# Fitting a helical minibinder to a bacterial OB fold

A tyrosine, offering both an aromatic face and a hydroxyl group, projects from a β-strand of the target, a bacterial OB-fold nucleic acid binding domain-containing protein. A 94-residue minibinder was modelled against the surrounding surface.

Target sequence: MQQKIIANTQGRIYTVSELTQSIRTVLEKKYPFVWITGEISNFRTPTSGHYYLTLKDRFTQISVVMFRGQNRQLKFKLEAGMQINGLGRLTVYPPYGNYQMILEYAEPAGLGSLQLAFEQLKERLSKEGLFDKKINSHYHLFLSMSA

Starting binder: MKEKEILEIVKKELQKIYDENVDKIAEEVGDKELIEKFKKRFKIMMKAKSIDEILEYLDKMLDYAEKKKNENLKNFLLQLIFIVLYLVQKEEEN

Modelled complex:
Amino acid sequence: MQQKIIANTQGRIYTVSELTQSIRTVLEKKYPFVWITGEISNFRTPTSGHYYLTLKDRFTQISVVMFRGQNRQLKFKLEAGMQINGLGRLTVYPPYGNYQMILEYAEPAGLGSLQLAFEQLKERLSKEGLFDKKINSHYHLFLSMSA
Amino acid sequence: MKEKEILEIVKKELQKIYDENVDKIAEEVGDKELIEKFKKRFKIMMKAKSIDEILEYLDKMLDYAEKKKNENLKNFLLQLIFIVLYLVQKEEEN
């Protein structure tokens, strides 16, 4: 019976599927673009260039995808072990009741991750012949990323 | 040993989801050539020998679905990718 008519929300009897869909709707409406902070683990980048990873803290973790259309716009490379601030949206997979994120933007979080991003830029510029001695005392990557 | 156990769990779950949903997804996709390509590649994927190979197949299919602008197939493939990520993480914690 798909008709469960309830006079008010306090007395409603949900099927499992109805409750799961209701929770999905609430979560997606409440968190359409959210900032999250976490450490990257289980980082994988198959041939397409999409990023598949886990973000974690001391207590819990969440699965994350970042499509190559967005990750190519980053001014630094994501690596396992980095702390990042990510901007994205929640998704829910109803049969499992799991939630995950699709990231649209990320930035290094904390001094260690900013230093790593700067080292990545310095290495890239050295390979392209653009790095010289006059710029090694400035944190040009940091200023550029903070704009 | 543990990696082989995880791979078998992932394959079993992917096959179950495929069997339960493929007819529905075929209707939602609508593009007959695209769904037949997906079915063919899914069968090949089930012969993969590692989680990384599974993800590579799913990733390639996702990229193709995106190029064809088929949101229904794209969403289904994304769900499969999230299931793989979830199962791998869950089983590695054991």
């Amino acid at each position: 019976m798909q008709q469960k008519i309830i006079a008010n929300t306090q007395g409603r009897i949900y099927t499992v599927s109805e409750l799961t869909q209701s929770i999905r709707t609430v979560l997606e409406k409440k968190y359409p673009f959210v900032w999250i902070t976490g450490e990257i683990s289980n980082f994988r980048t198959p041939t397409s260039g999409h990023y598949y990873l886990t973000l974690k803290d001391r207590f819990t973790q969440i699965s994350v995808v970042m499509f190559r259309g967005q990750n190519r716009q980053l001014k630094f490379k994501l690596e396992a072990g980095m702390q990042i601030n990510g901007l994205g949206r929640l998704t829910v997979y109803p049969p499992y009741g799991n939630y995950q994120m699709i990231l649209e933007y990320a930035e290094p979080a904390g001094l260690g991750s900013l230093q790593l991003a700067f080292e990545q830029l310095k290495e890239r510029l050295s390979k392209e012949g653009l790095f010289d001695k006059k710029i090694n005392s400035h944190y040009h990557l940091f200023l550029s990323m903070s704009a | 040993m543990k990696e082989k156990e995880i791979l078998e769990i992932v394959k079993k779950e992917l096959q179950k989801i495929y069997d339960e949903n493929v007819d529905k997804i075929a209707e939602e996709v609508g593009d007959k050539e695209l769904i037949e390509k997906f079915k063919k590649r899914f069968k090949i994927m089930m012969k993969a020998k590692s989680i990384d190979e599974i993800l590579e197949y799913l990733d390639k299919m996702l990229d193709y679905a995106e190029k064809k602008k088929n949101e229904n197939l794209k969403n289904f493939l994304l769900q499969l990718i999230f299931i793989v990520l979830y199962l791998v993480q869950k089983e590695e914690e054991n």

That tyrosine, target Tyr52, lay against binder helices 3 and 4. Helix 3 mainly faced a target loop, while helix 4 crossed the strands. Each trial was compared with the reference, the best design up to that point. All structures and effects here were computed by structure prediction, not measured, and real binding may differ.

## Trial 1: p.Phe82Lys

The change p.Phe82Lys, in helix 4, was predicted to be severely damaging. The phenylalanine had rested on target Ser63, Val64, Val65 and Gln100, but with lysine the binder could not be placed reliably. This strand surface probably could not accommodate a buried charge.

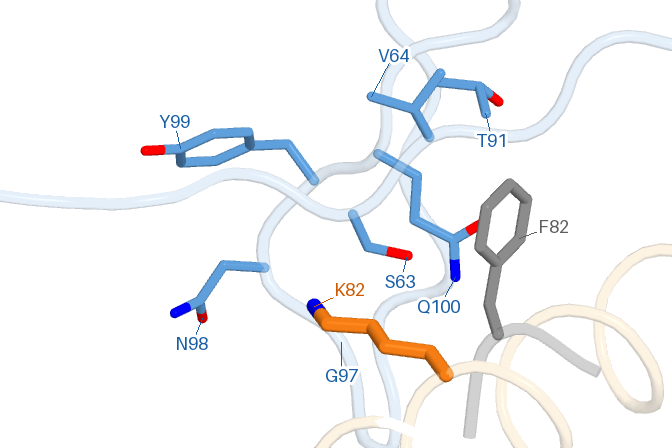
Binder p.Phe82Lys, with the old side chain gray, the new one orange, and target residues including Ser63, Val64 and Gln100 blue. In every panel, a dashed line is a polar contact in that particular model; the text follows the consensus of the predictions, so the two can differ.

## Trial 2: p.Lys74Phe

Predicted to be advantageous, p.Lys74Phe entered the reference. The helix 4 lysine had lacked a stable partner, whereas phenylalanine met target loop residue Phe67. Pairing the rings plausibly extended the nonpolar interface.

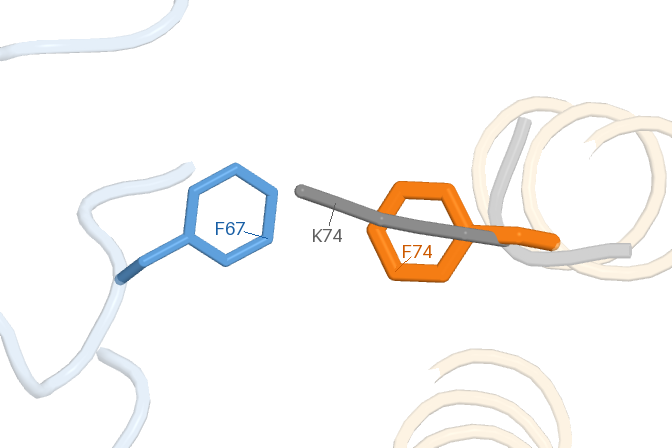
Binder p.Lys74Phe beside target Phe67.

## Trial 3: p.Asp59Asn + p.Leu62Asp + p.Phe82Tyr

Together, these changes were predicted to be severely damaging and were discarded. In helix 3, Asp59 had hydrogen-bonded to target Ser48 and Tyr52, and binder Leu62 had grazed target His50, Tyr52 and Phe67. No dependable arrangement emerged. A new charge near those rings or an added hydroxyl at binder position 82 could have interfered, but no change was isolated.

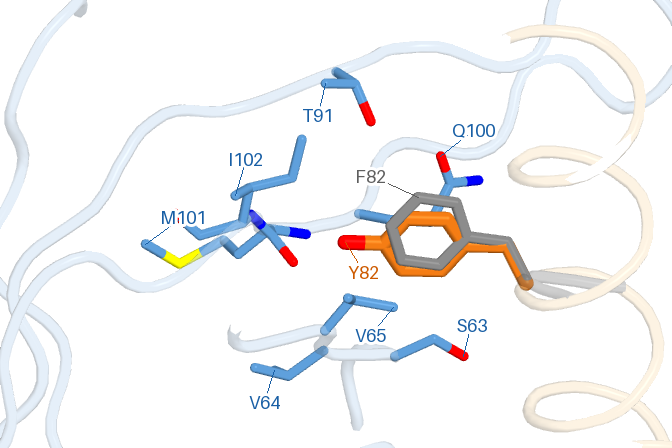
Binder p.Phe82Tyr overlaid on the earlier pose, near target Val65, Gln100 and Ile102.

## Trial 4: p.Glu56Val

In helix 3, p.Glu56Val was predicted to be damaging, so glutamate stayed. It had touched target Pro46 and hydrogen-bonded to the side chain and backbone of target Thr47. Valine kept only the proline contact, suggesting that the hydrogen bonds mattered.

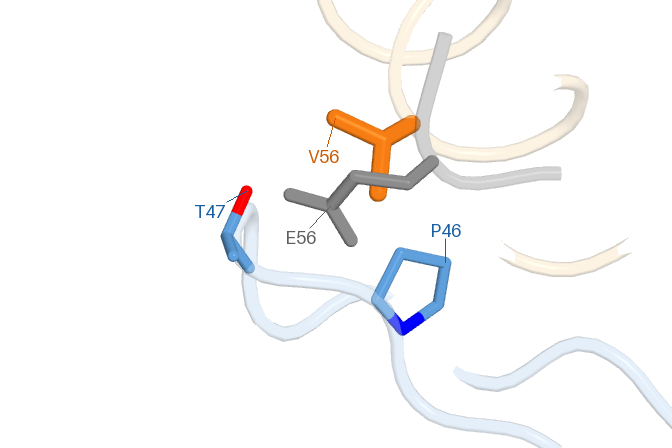
Binder p.Glu56Val with target Pro46 and Thr47.

## Trial 5: p.Glu56Val + p.Leu78Phe + p.Ile83Val

The prediction for this combination was severely damaging, and the reference stood. On helix 4, Leu78 had contacted target Val65 and Phe67, while Ile83 had met target Tyr93 and Tyr96. The binder's placement became uncertain. Crowding at position 78 or lost bulk at 83 may have compounded the cost of p.Glu56Val.

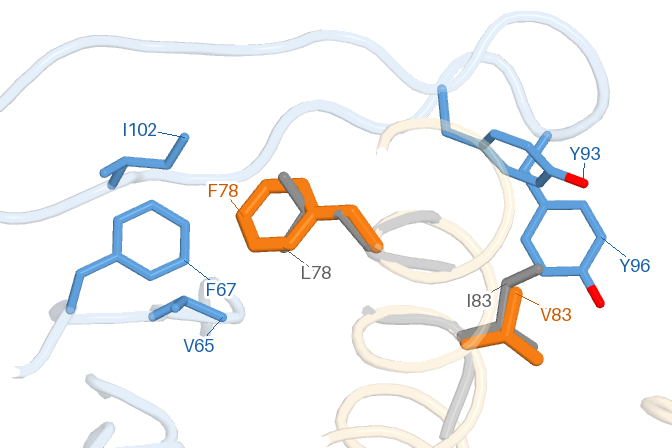
Binder p.Leu78Phe + p.Ile83Val overlaid on the earlier pose, with target Val65, Phe67, Tyr93 and Tyr96.

## Trial 6: p.Leu55Ile + p.Gln89Ala

This pair was predicted to be advantageous and was carried forward. Position 55, in helix 3, shifted from target Arg44 to Pro46 and Tyr52. In helix 4, alanine gave up the glutamine's hydrogen bonds to target Ser41, Asn42 and Gln61. Better packing may have outweighed bonds that competed with water, although neither change could be credited alone.

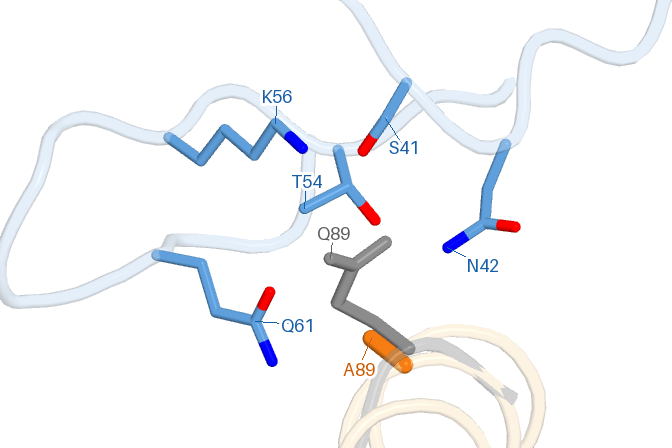
Binder p.Gln89Ala near target Ser41, Asn42, Thr54 and Gln61.

## Trial 7: p.Asp52Met + p.Leu85Phe

These changes were rejected, being predicted to be severely damaging. Binder Asp52 had formed a salt bridge with target Arg44, and binder Leu85 had nestled against target Tyr52 and Ser63. The complex was no longer modelled with confidence, perhaps because the charge was missing, the ring was too large, or both.

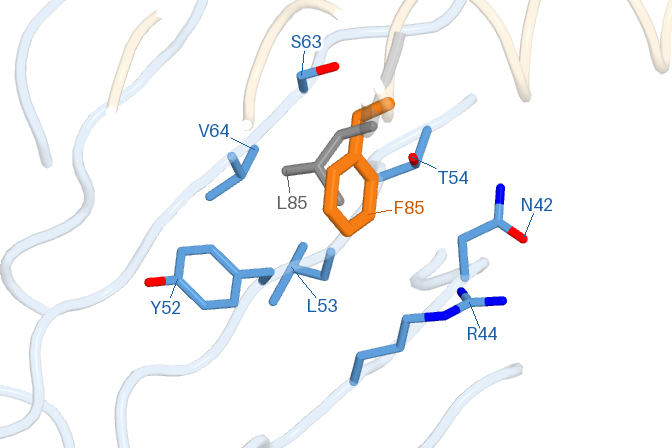
Binder p.Leu85Phe among target Tyr52, Thr54 and Ser63.

## Trial 8: p.Ile17Val + p.Glu56Lys + p.Ile81Leu

A severely damaging effect was predicted, and none of these changes was kept. Binder Val17, in helix 1, remained peripheral, and binder Leu81 preserved the contact with target Tyr52. Binder Lys56, however, lost the glutamate's hold on target Pro46 and Thr47, making it a likely but unproven contributor.

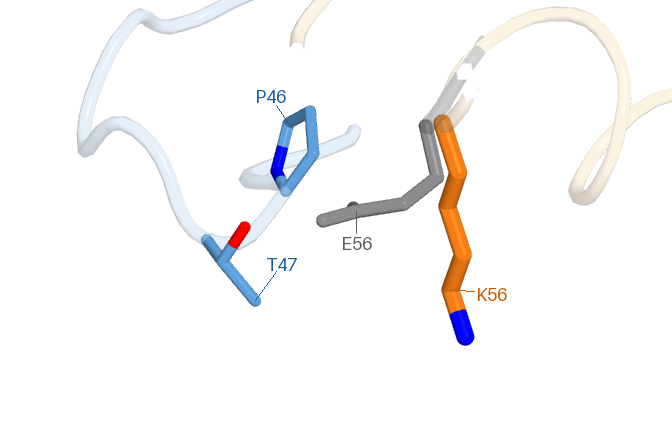
Binder p.Glu56Lys with target Pro46 and Thr47.

## Trial 9: p.Glu20Lys + p.Ile54Leu + p.Glu66Asp

This variant, altered in helices 1 and 3, was predicted to be advantageous and became the reference. None of the new residues steadily touched the target, and shortening binder Glu66 removed a salt bridge to target Arg68. Binder Ile55 moved from target Pro46 to Arg44, but it had also done so in trial 8. The contacts did not explain the gain.

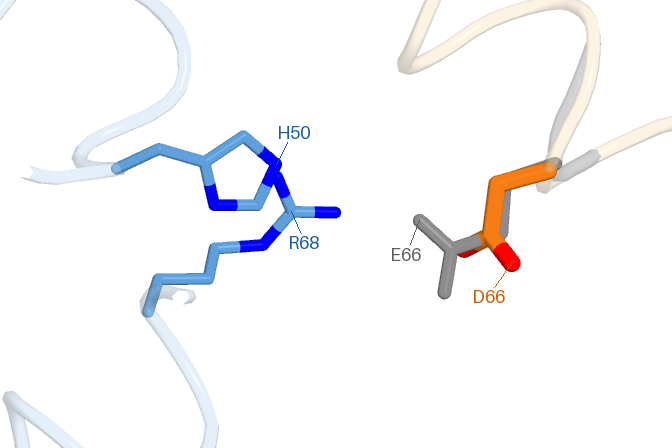
Binder p.Glu66Asp with target His50 and Arg68.

## Trial 10: p.Asp63Met + p.Ile83Phe + p.Leu85Ala

Predicted to be severely damaging, this set was dropped. Binder Met63 touched target Ser48 but lacked the aspartate's hydrogen bond to target His50 and salt bridge to Arg68. Binder Phe83 still met target Tyr93 and Tyr96, while binder Ala85 no longer reached target Tyr52. Lost charge pairing and a packing gap may both have contributed.

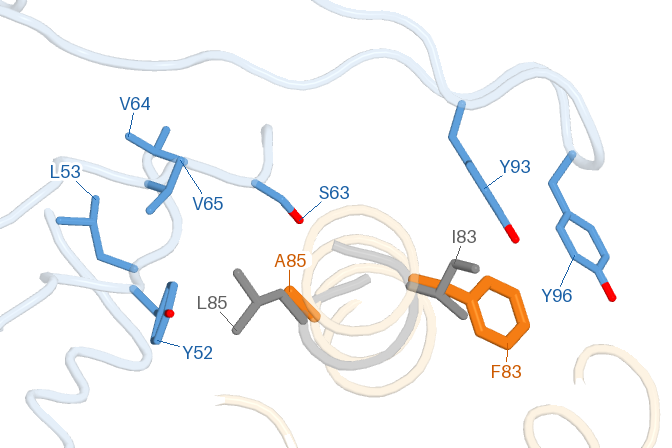
Binder p.Ile83Phe + p.Leu85Ala facing target Tyr52, Ser63, Tyr93 and Tyr96.

## Trial 11: p.Glu13Tyr + p.Ala89Ser

The pair was predicted to be damaging and was not retained. Binder Ser89 gained hydrogen bonds to target Asn42 and Gln61, but replacing Glu13 in helix 1 removed a hydrogen bond to target Tyr96. Binder Tyr86 also left that ring as binder Ile17 moved onto it. The new contacts apparently failed to compensate.

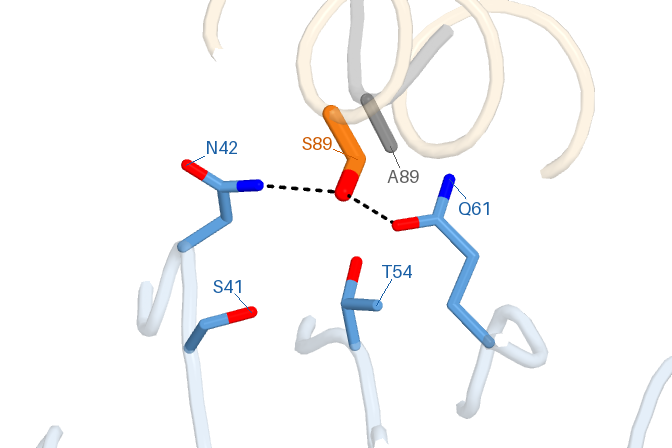
Binder p.Ala89Ser near target Asn42, Thr54 and Gln61.

## Trial 12: p.Phe74Asn + p.Leu78Asn + p.Leu85Phe

In combination, these changes were predicted to be severely damaging, leaving the reference in place. No convincing binding mode remained. The asparagines replaced nonpolar partners of target Val65 and Phe67 with amides, which are costly to bury. Phenylalanine at binder position 85 was again suspect, though not tested alone.

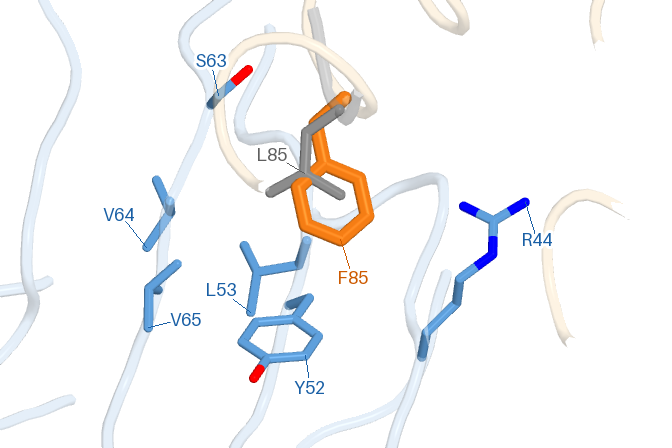
Binder p.Leu85Phe overlaid on the earlier pose, near target Tyr52, Ser63 and Val65.

## Trial 13: p.Leu85Lys

By itself, p.Leu85Lys was predicted to be severely damaging, so leucine remained. It had fitted against target Tyr52 and Ser63, whereas the lysine variant had no trustworthy placement. Alongside the alanine and phenylalanine combinations, this suggested a need for a medium-sized nonpolar side chain.

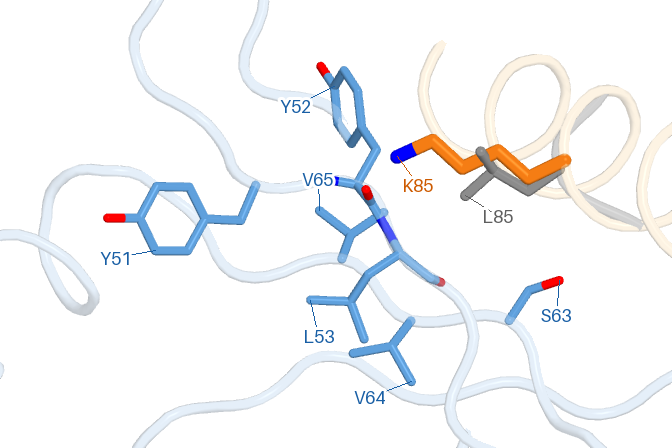
Binder p.Leu85Lys overlaid on the earlier pose, beside target Tyr52 and Ser63.

## Trial 14: p.Glu93Tyr

Near the end of helix 4, p.Glu93Tyr was predicted to be damaging and was set aside. Glutamate had only brushed target Gln61, while tyrosine lay against it and hydrogen-bonded to target Lys56. These added contacts left the decline unexplained.

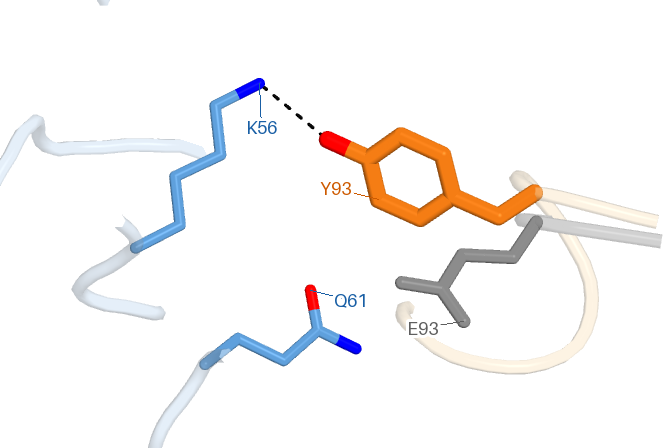
Binder p.Glu93Tyr with target Lys56 and Gln61.

## Trial 15: p.Gln79Met

The change p.Gln79Met was predicted to be tolerated, an essentially neutral result that left the reference unchanged. Methionine preserved this helix 4 contact with target Tyr93 and also reached target Pro95. The glutamine's amide therefore seemed dispensable.

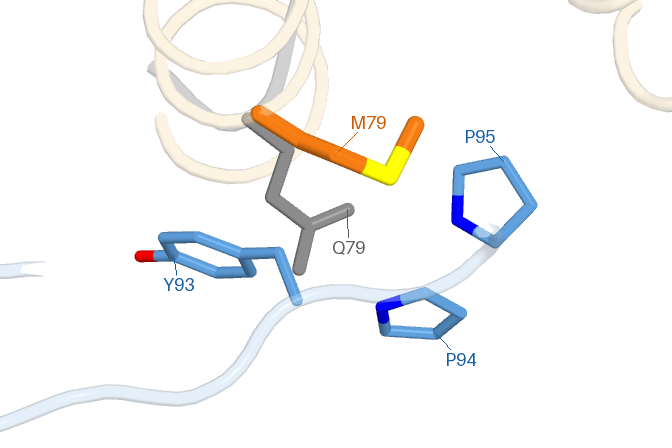
Binder p.Gln79Met alongside target Tyr93, Pro94 and Pro95.

## Trial 16: p.Phe74Tyr

A damaging effect was predicted for p.Phe74Tyr, and phenylalanine was kept. Tyrosine only skimmed target Phe67, and binder Leu78 lost contact with target Val65. Accommodating the hydroxyl may have disturbed this nonpolar cluster.

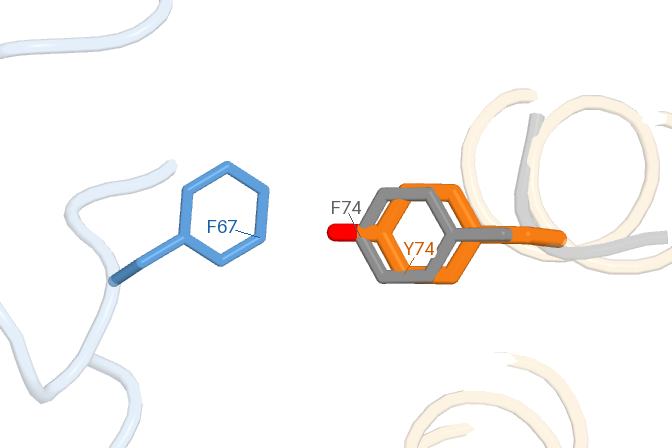
Binder p.Phe74Tyr beside target Phe67.

## Trial 17: p.Glu13Lys

The charge reversal p.Glu13Lys was predicted to be damaging and was not adopted. Lysine lost the glutamate's hydrogen bond to target Tyr96, and binder Tyr86 lost its contacts with target Ser63, Tyr96 and Asn98. Read with trial 11, this suggested that glutamate helped position the target's ring for neighboring packing.

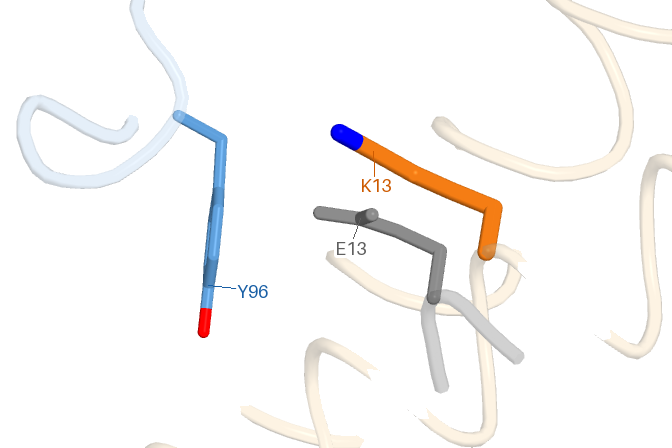
Binder p.Glu13Lys with target Tyr96.

## The resulting design and the target's preferences

The best design came from trial 9 and carried p.Glu20Lys + p.Ile54Leu + p.Leu55Ile + p.Glu66Asp + p.Lys74Phe + p.Gln89Ala. Together, these changes were predicted to be strongly advantageous over the start, and the interface was modelled with confidence.

Final binder: MKEKEILEIVKKELQKIYDKNVDKIAEEVGDKELIEKFKKRFKIMMKAKSIDELIEYLDKMLDYADKKKNENLFNFLLQLIFIVLYLVAKEEEN

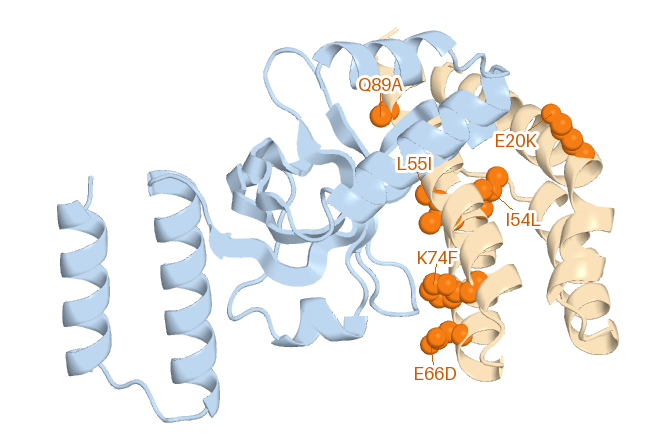
The final complex, with the target pale blue, the binder pale orange, and side chains differing from the start as orange spheres.

The predictions favored a nonpolar face on binder helix 4: Phe82 and Leu85 against the target's strands, Phe74 and Leu78 around target Phe67, and Ile81 and Ile83 against target tyrosines. Around this face they favored acidic hydrogen-bond acceptors, most clearly binder Glu56 for target Thr47 and binder Glu13 for target Tyr96. Binder Asp52, Asp59 and Asp63 paired with target Arg44, Ser48 and Arg68, respectively, although they were altered only in combinations.

The predictions disfavored lysine at binder positions 82 and 85, a hydroxyl on the ring at 74, replacement of the glutamates at 13 and 56 and, less certainly, resizing the leucines at 78 and 85. At the rim, positions 89 and 93, extra hydrogen bonds were no guarantee of better predicted binding.